The starting design was an antibody Fv against a MafI family immunity protein from Bacteroidota. It sat across two helical stretches of the target and an adjoining loop, using both its heavy chain (HC) and light chain (LC).

Target: MKTLVNALLRLIEIAKILGLDDRDLENAKEFLMHNEFGLCFDTIITQMYEYDIEIDNDFYESISKIGERMNLKQESYSFMKELIRDESNVPKPVKDELARIIAGLIE

Starting design: VH: QVQLVQSGAEVKKPGASVKVSCKASGYTFTFHDMHWVRQAPGQGLEWMGYINPNNGNTNYHQNFKDRVTMTRDTSISTAYMELSRLRSDDTAVYYCARNLWGSVRFYNLDPWGQGTTVTVSS VL: DIVMSQSPSSLSASVGDRVTITCKSSQSYSGSLLLSKLVAWYQQKPGKSPKLLIYWASYRQSGVPDRFSGSGSGTDFTLTISSLQPEDFATYYCQQLALPLTFGQGTKLEIK

Predicted complex (target, then binder):
Amino acid sequence: MKTLVNALLRLIEIAKILGLDDRDLENAKEFLMHNEFGLCFDTIITQMYEYDIEIDNDFYESISKIGERMNLKQESYSFMKELIRDESNVPKPVKDELARIIAGLIE
Amino acid sequence: QVQLVQSGAEVKKPGASVKVSCKASGYTFTFHDMHWVRQAPGQGLEWMGYINPNNGNTNYHQNFKDRVTMTRDTSISTAYMELSRLRSDDTAVYYCARNLWGSVRFYNLDPWGQGTTVTVSS
Amino acid sequence: DIVMSQSPSSLSASVGDRVTITCKSSQSYSGSLLLSKLVAWYQQKPGKSPKLLIYWASYRQSGVPDRFSGSGSGTDFTLTISSLQPEDFATYYCQQLALPLTFGQGTKLEIK
């Protein structure tokens, strides 16, 4: 519970860095504050898709592990694969932070 | 090797316009935003804006938005910055610089072009 | 605009010295672990274009010697050169990454 809340808080910050609009980020935070973890996650990934925010394979793998931790069906987030680009656009510090989030979720 | 090569020095009179070019090589031109930064003699660095070369969208600093136009030609991997209604305090070195991470909101600039000196004098 | 205040404006040092340059931002992403580190450092030698040294407060760019290090979060950031070399005499700029991008006024590091 606390580990998933921390993961989603950090994912919101990462989404801001990657270019998600502040309105969508505030909506995601509102869901999280009301314990709507699924709506929080869904808001982030669907709005990233809607605005064609580029990601890499490592980012997608992190998204899939968060989805698995939430017991979501793969089809709920697999559309994010369409955002993967050949050249990495995800900064190394963001990928390092995602790795720390995932390590915390497994523990 | 990633390289940005800029057009040569320009001398202009007040009221004129200048257009600086920046030719990119060694990477996929359309995948990375191109920034423009200027430096007046003996002064620090002043960000002017950027262009997304994939779609042509721009983001200009408020101080320049009425006078600057940033464009690109993807067929020759070249970005352009045009500054109009030049004043003597527009005398500066103008740099293009690539967003290292593409078009994300993580704006580390690497590499920079060699700079283009624009002198505005009457 | 976020103002980046560098200190000192200039500095004289000898080869082998340890040097610290500071940068203070007028605003902070307080309460954020990630956004509070959105600062970069650039080196500019006379007649040359800037070169990226450090990003995300403490990440060293490829090819930058390990004598360069960065630290800080929130409003206070530092660049440290642990043992100055002759090629390190230059002007150094910090940069904050929120739009509009702003740079510190620069710190000129001179040999003495």

Numbering is sequential along each chain, and residues without an HC or LC label are the target's. CDR-L1 lay along the helix bearing R10, E13 and I17, while CDR-H3 reached between I17 and P91. CDR-L2 covered P93, and CDR-H1 met E87. Every structure here, and every gain or loss in binding, is a computational estimate rather than a measurement.

## Mutant 1

The predicted effect of HC G102Y, HC R105L and LC Y55A on binding was strongly detrimental. HC R105 had hydrogen-bonded to the G19 backbone, LC Y55 had rested on P93, and HC G102 had only grazed N89. The mutant could not be placed reliably, so its contacts are unknown.

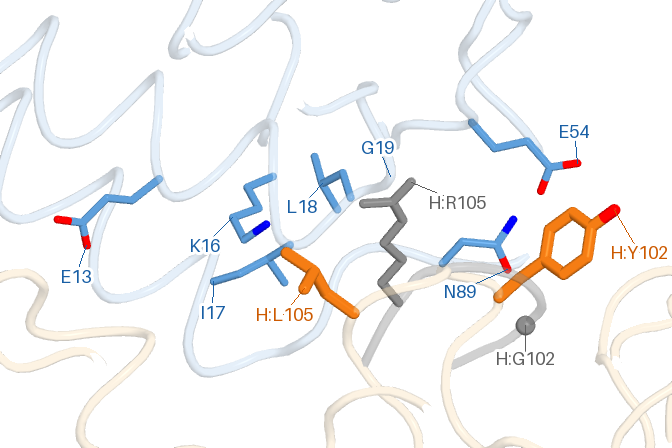
HC R105L and HC G102Y overlaid on the earlier pose near G19 and N89, with old side chains gray, new ones orange and target residues blue. Dashes in these pictures mark polar contacts in a single prediction; the text follows the consensus of the predictions, so the two can differ.

## Mutant 2

Predicted affinity for the HC F31W, LC L34V and LC Y55M mutant went down sharply, and its pose was uncertain. The replaced residues had touched E87, the patch around I14 and I17, and P93, respectively. Shorter, branched valine may fit that patch poorly, though any of the changes could be responsible.

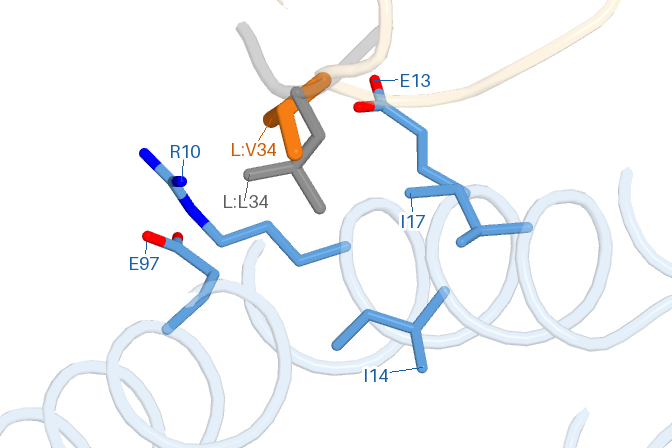
LC L34V overlaid on the earlier pose near I14 and I17.

## Mutant 3

With HC F106M, LC L34E and LC Y59G, computed binding moved downward. HC F106 had bridged I17, P91 and P93, and LC Y59 had hydrogen-bonded to D96. No dependable pose emerged, but losing both rings while putting a charge beside I14 and I17 plausibly hurt.

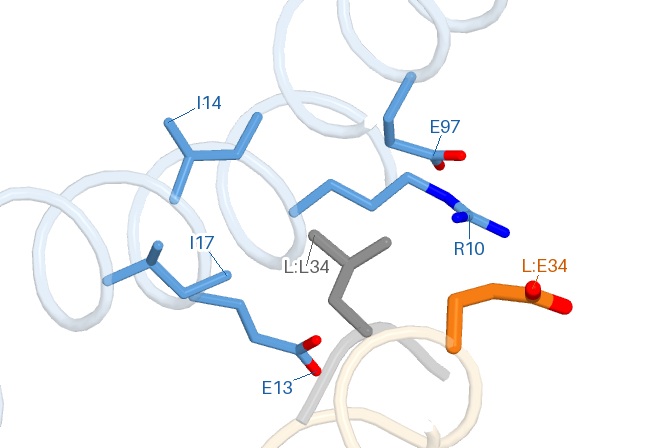
LC L34E overlaid on the earlier pose near E13, I17 and E97.

## Mutant 4

Modelling HC S103T, HC R105L and HC F106S gave badly impaired binding and no trustworthy placement. HC S103 had merely brushed E54, so the likelier costs were the arginine's bond to G19 and the phenylalanine's nonpolar cover over I17, P91 and P93.

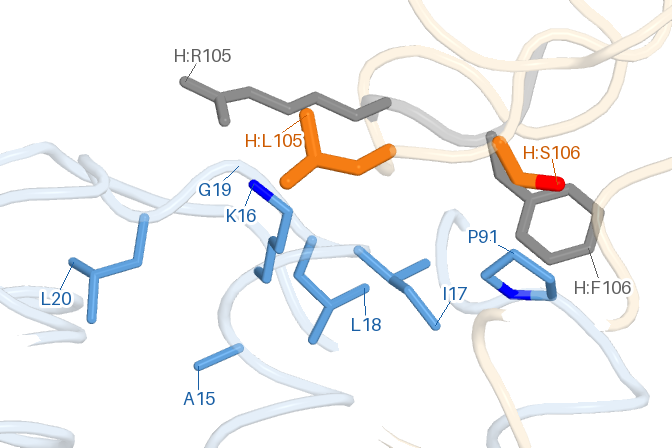
HC R105L and HC F106S overlaid on the earlier pose near I17, G19 and P91.

## Mutant 5

Between the starting design and the HC F31Y, LC L33P mutant, the better predicted binder was the mutant, which became the incumbent. The new residues kept their respective partners, E87 and R10. HC V104 gained contact with I17, while LC L34 lost its backbone bond to E13 and LC L35 left K16. These contacts do not readily explain the gain.

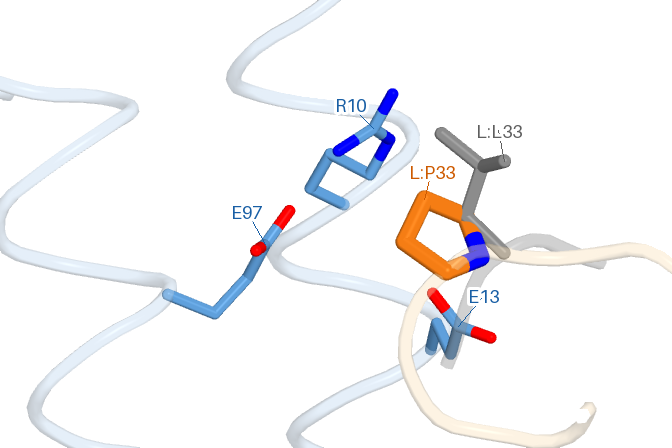
LC L33P beside R10 and E13.

## Mutant 6

HC W101Q, LC P33E and LC L34H made the modelled hold much looser, leaving the pose unresolved. HC W101 had covered N89 to P91, LC P33 had touched R10, and LC L34 had met I17, P93 and E97. More polar replacements probably weakened this packing.

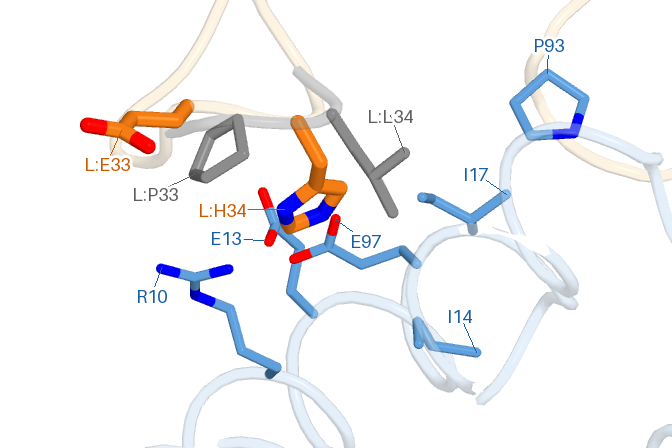
LC L34H and LC P33E overlaid on the earlier pose near R10, I17 and E97.

## Mutant 7

The computed effect of HC Y27F, HC Y31D and HC R105K was very unfavorable, with no reliable pose. HC Y27 had lacked a steady contact. Aspartate at HC 31 may repel E87, and lysine may not reproduce the bonds HC R105 had made to D22 and the K16 backbone.

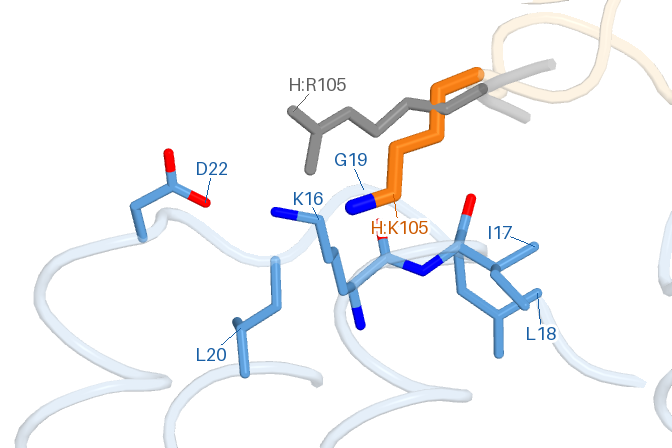
HC R105K overlaid on the earlier pose near K16 and D22.

## Mutant 8

Expected affinity with HC Y31S, HC W101K and LC Y55L fell steeply. The changes removed aromatic rings from E87, the N89 to P91 loop, and P93. Broad, flat side chains may suit the prolines better, but there was no credible new pose to check.

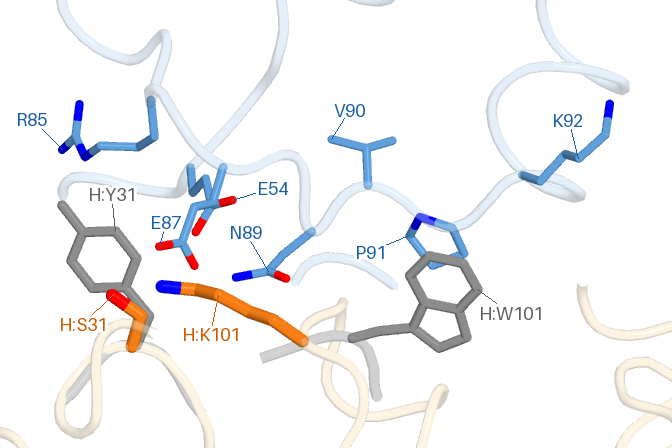
HC W101K and HC Y31S overlaid on the earlier pose near E87 and P91.

## Mutant 9

For HC T28R and LC W56D, predicted binding headed far downward, and placement was uncertain. HC T28 had hydrogen-bonded to E87, and LC W56 had lain against I17 and P93. Burying aspartate on that nonpolar surface would probably be costly.

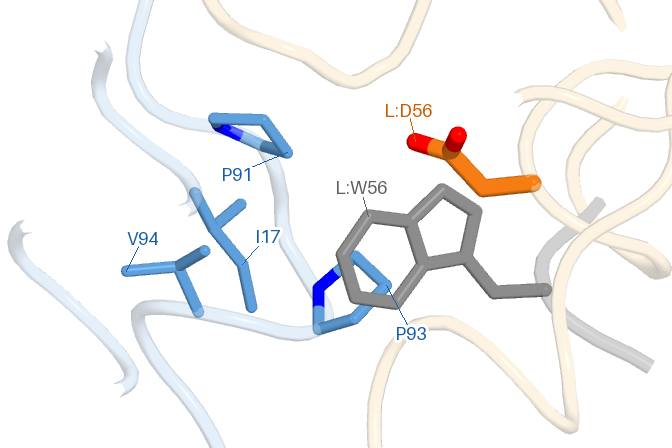
LC W56D beside I17 and P93.

## Mutant 10

The model returned improved binding for HC Y31S, HC V104K and LC S32E, and all three were carried forward. HC V104 had touched I17 and P91, whereas lysine lay along L18 and N89 and hydrogen-bonded to the E54 and S88 backbones. The backbones of LC L34 and LC L35 also gained bonds to E13. Together these may have outweighed the fainter E87 contact of HC S31 and the like charges of LC E32 and E13.

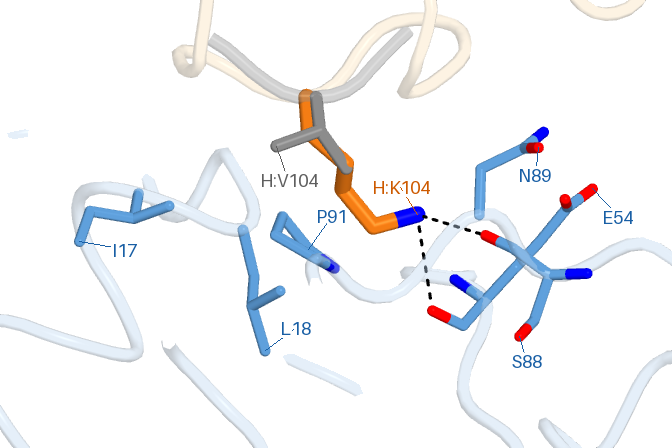
HC V104K among L18, E54, S88 and N89.

## Mutant 11

Against the LC E32H, LC L34K and LC L35F mutant, the incumbent was by far the better predicted binder. Its leucines had held E13 through their backbones while covering I14 and I17. Added charge and bulk may have unseated this loop, although the mutant's pose was unresolved.

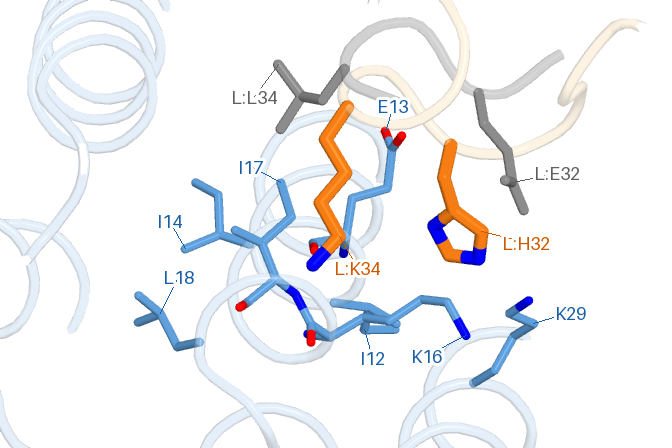
LC L34K and LC E32H overlaid on the earlier pose near E13, I14 and I17.

## Mutant 12

HC K104D and LC Y59D greatly loosened the computed hold and left no convincing pose. An aspartate side chain cannot donate the hydrogen bonds HC K104 had made to the E54 and S88 backbones. At LC 59, it probably traded a bond to D96 for repulsion.

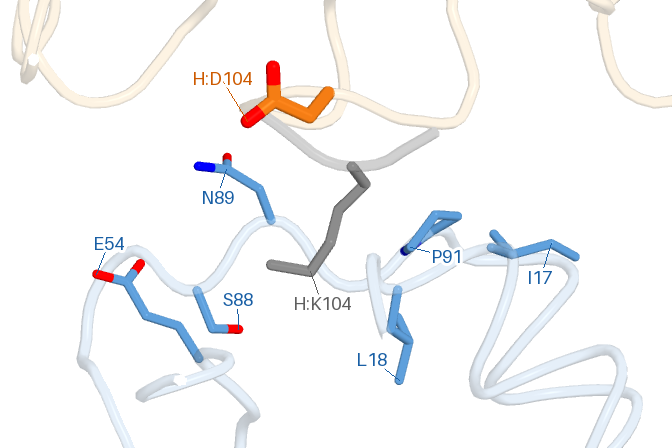
HC K104D overlaid on the earlier pose near E54 and S88.

## Mutant 13

The modelled effect of HC W101V, HC R105Y and LC Y59F was severely detrimental. The changes removed the ring against P91, the charge paired with D22 and the hydroxyl suited to bonding D96. With placement uncertain, their shares of the loss are unclear.

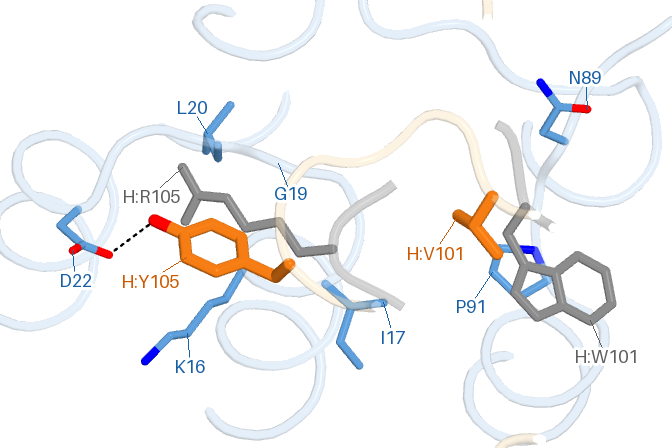
HC R105Y and HC W101V near D22 and P91.

## Mutant 14

Predicted affinity for HC R105M, LC E32T and LC P33Y went up, making this mutant the incumbent. HC M105 lost the D22 salt bridge but lay against K16 without a competing positive charge. LC T32 likewise removed a negative charge beside E13. Where proline had touched only R10, LC Y33 spanned L9, R10 and E13, and both new LC residues made backbone bonds to E13. Less repulsion and broader packing may explain the gain, even though HC F106 left P91 and P93 for K16.

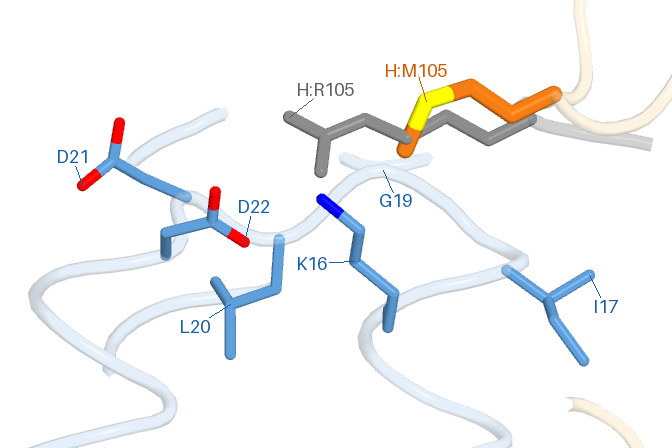
HC R105M beside K16 and D22.

## Mutant 15

HC K104V, HC M105R and LC Y33P sent computed binding sharply downward. Valine kept nonpolar contacts but lost the E54 backbone bond, and proline made no steady contact. Arginine regained the D22 salt bridge, which apparently could not compensate. HC T28 also lost its bond to E87.

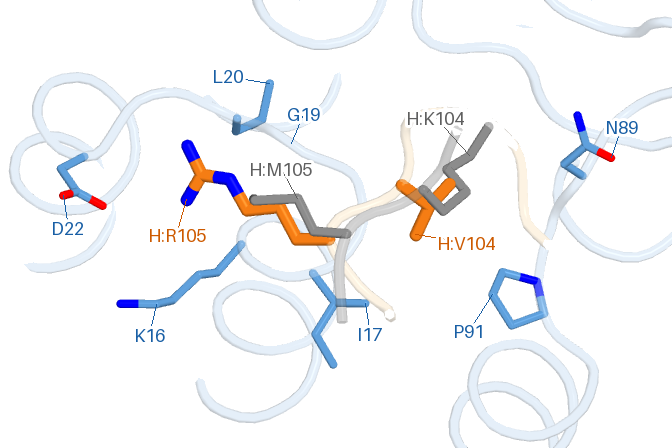
HC K104V and HC M105R near I17, D22 and P91.

## Mutant 16

For HC T28R, HC F106G and LC L35K, the model gave heavily impaired binding and no settled pose. HC T28 had bonded to E87, while HC F106 and LC L35 had both covered K16 and I17. Glycine probably left a gap, and lysine may have repelled K16.

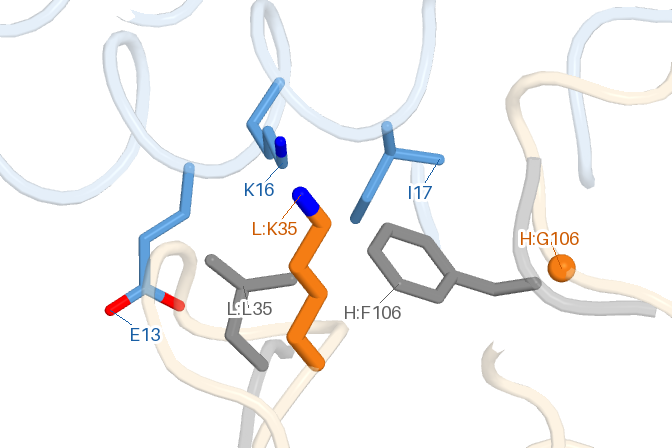
LC L35K and HC F106G overlaid on the earlier pose near K16 and I17.

## Mutant 17

Of the incumbent and the HC W101Y, LC T32S, LC Y33P mutant, the incumbent was predicted to bind far better. HC Y101 still reached P91 and LC S32 bonded to E13, but LC P33 touched only R10. The pose shifted, and LC L34 lost P93 and V94. Mutant 15 shared LC Y33P, which suggests the tyrosine matters without isolating it.

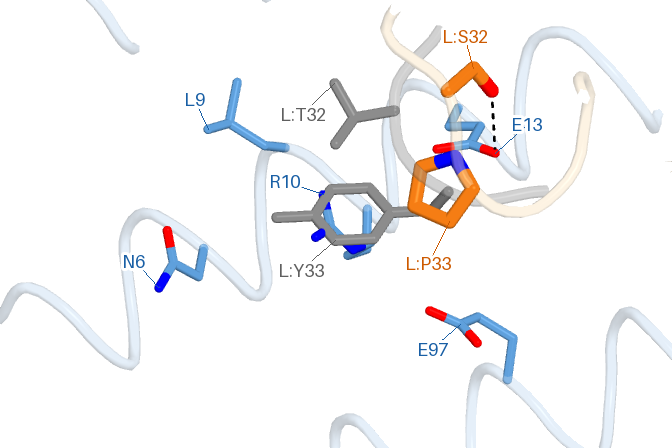
LC Y33P and LC T32S beside L9, R10 and E13.

## What the predictions favor

Mutant 14 was the best overall, with a confidently modelled interface and far better predicted binding than the start. It carried HC F31S, HC V104K, HC R105M, LC S32T and LC L33Y.

Final design: VH: QVQLVQSGAEVKKPGASVKVSCKASGYTFTSHDMHWVRQAPGQGLEWMGYINPNNGNTNYHQNFKDRVTMTRDTSISTAYMELSRLRSDDTAVYYCARNLWGSKMFYNLDPWGQGTTVTVSS VL: DIVMSQSPSSLSASVGDRVTITCKSSQSYSGTYLLSKLVAWYQQKPGKSPKLLIYWASYRQSGVPDRFSGSGSGTDFTLTISSLQPEDFATYYCQQLALPLTFGQGTKLEIK

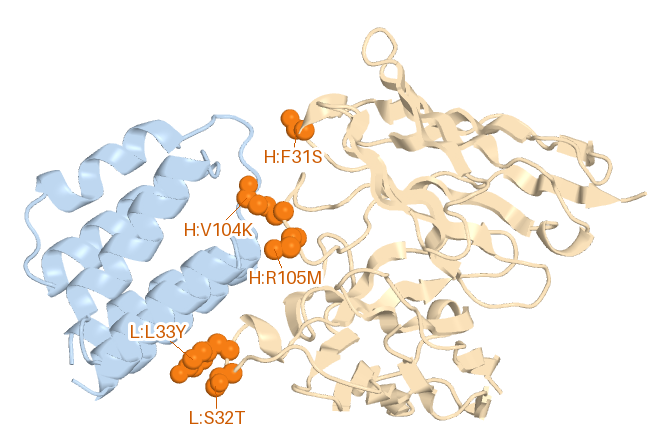
The final complex, with the target pale blue, the binder pale orange and side chains that differ from the start as orange spheres.

Because changes always came in groups, preferences at single positions are inferences. On the first helix, the predictions favor backbone hydrogen bonds from LC 32 to 35 to E13, with a small neutral residue at LC 32, tyrosine at LC 33 and leucines at LC 34 and 35. Around K16 and I17, they favor methionine at HC 105 and phenylalanine at HC 106.

P91 and P93 appear to suit aromatic rings, supplied by HC W101, LC Y55, LC W56 and LC Y59. Hydrogen-bond donors complete the interface: HC T28 to E87, HC K104 to the E54 backbone and LC Y59 to D96.

The predictions argue against shrinking those rings, putting charged or polar side chains at LC 34 or 35, and placing aspartate at HC 104, LC 56 or LC 59. The D22 salt bridge appeared dispensable when packing and backbone bonds along the helix were strong.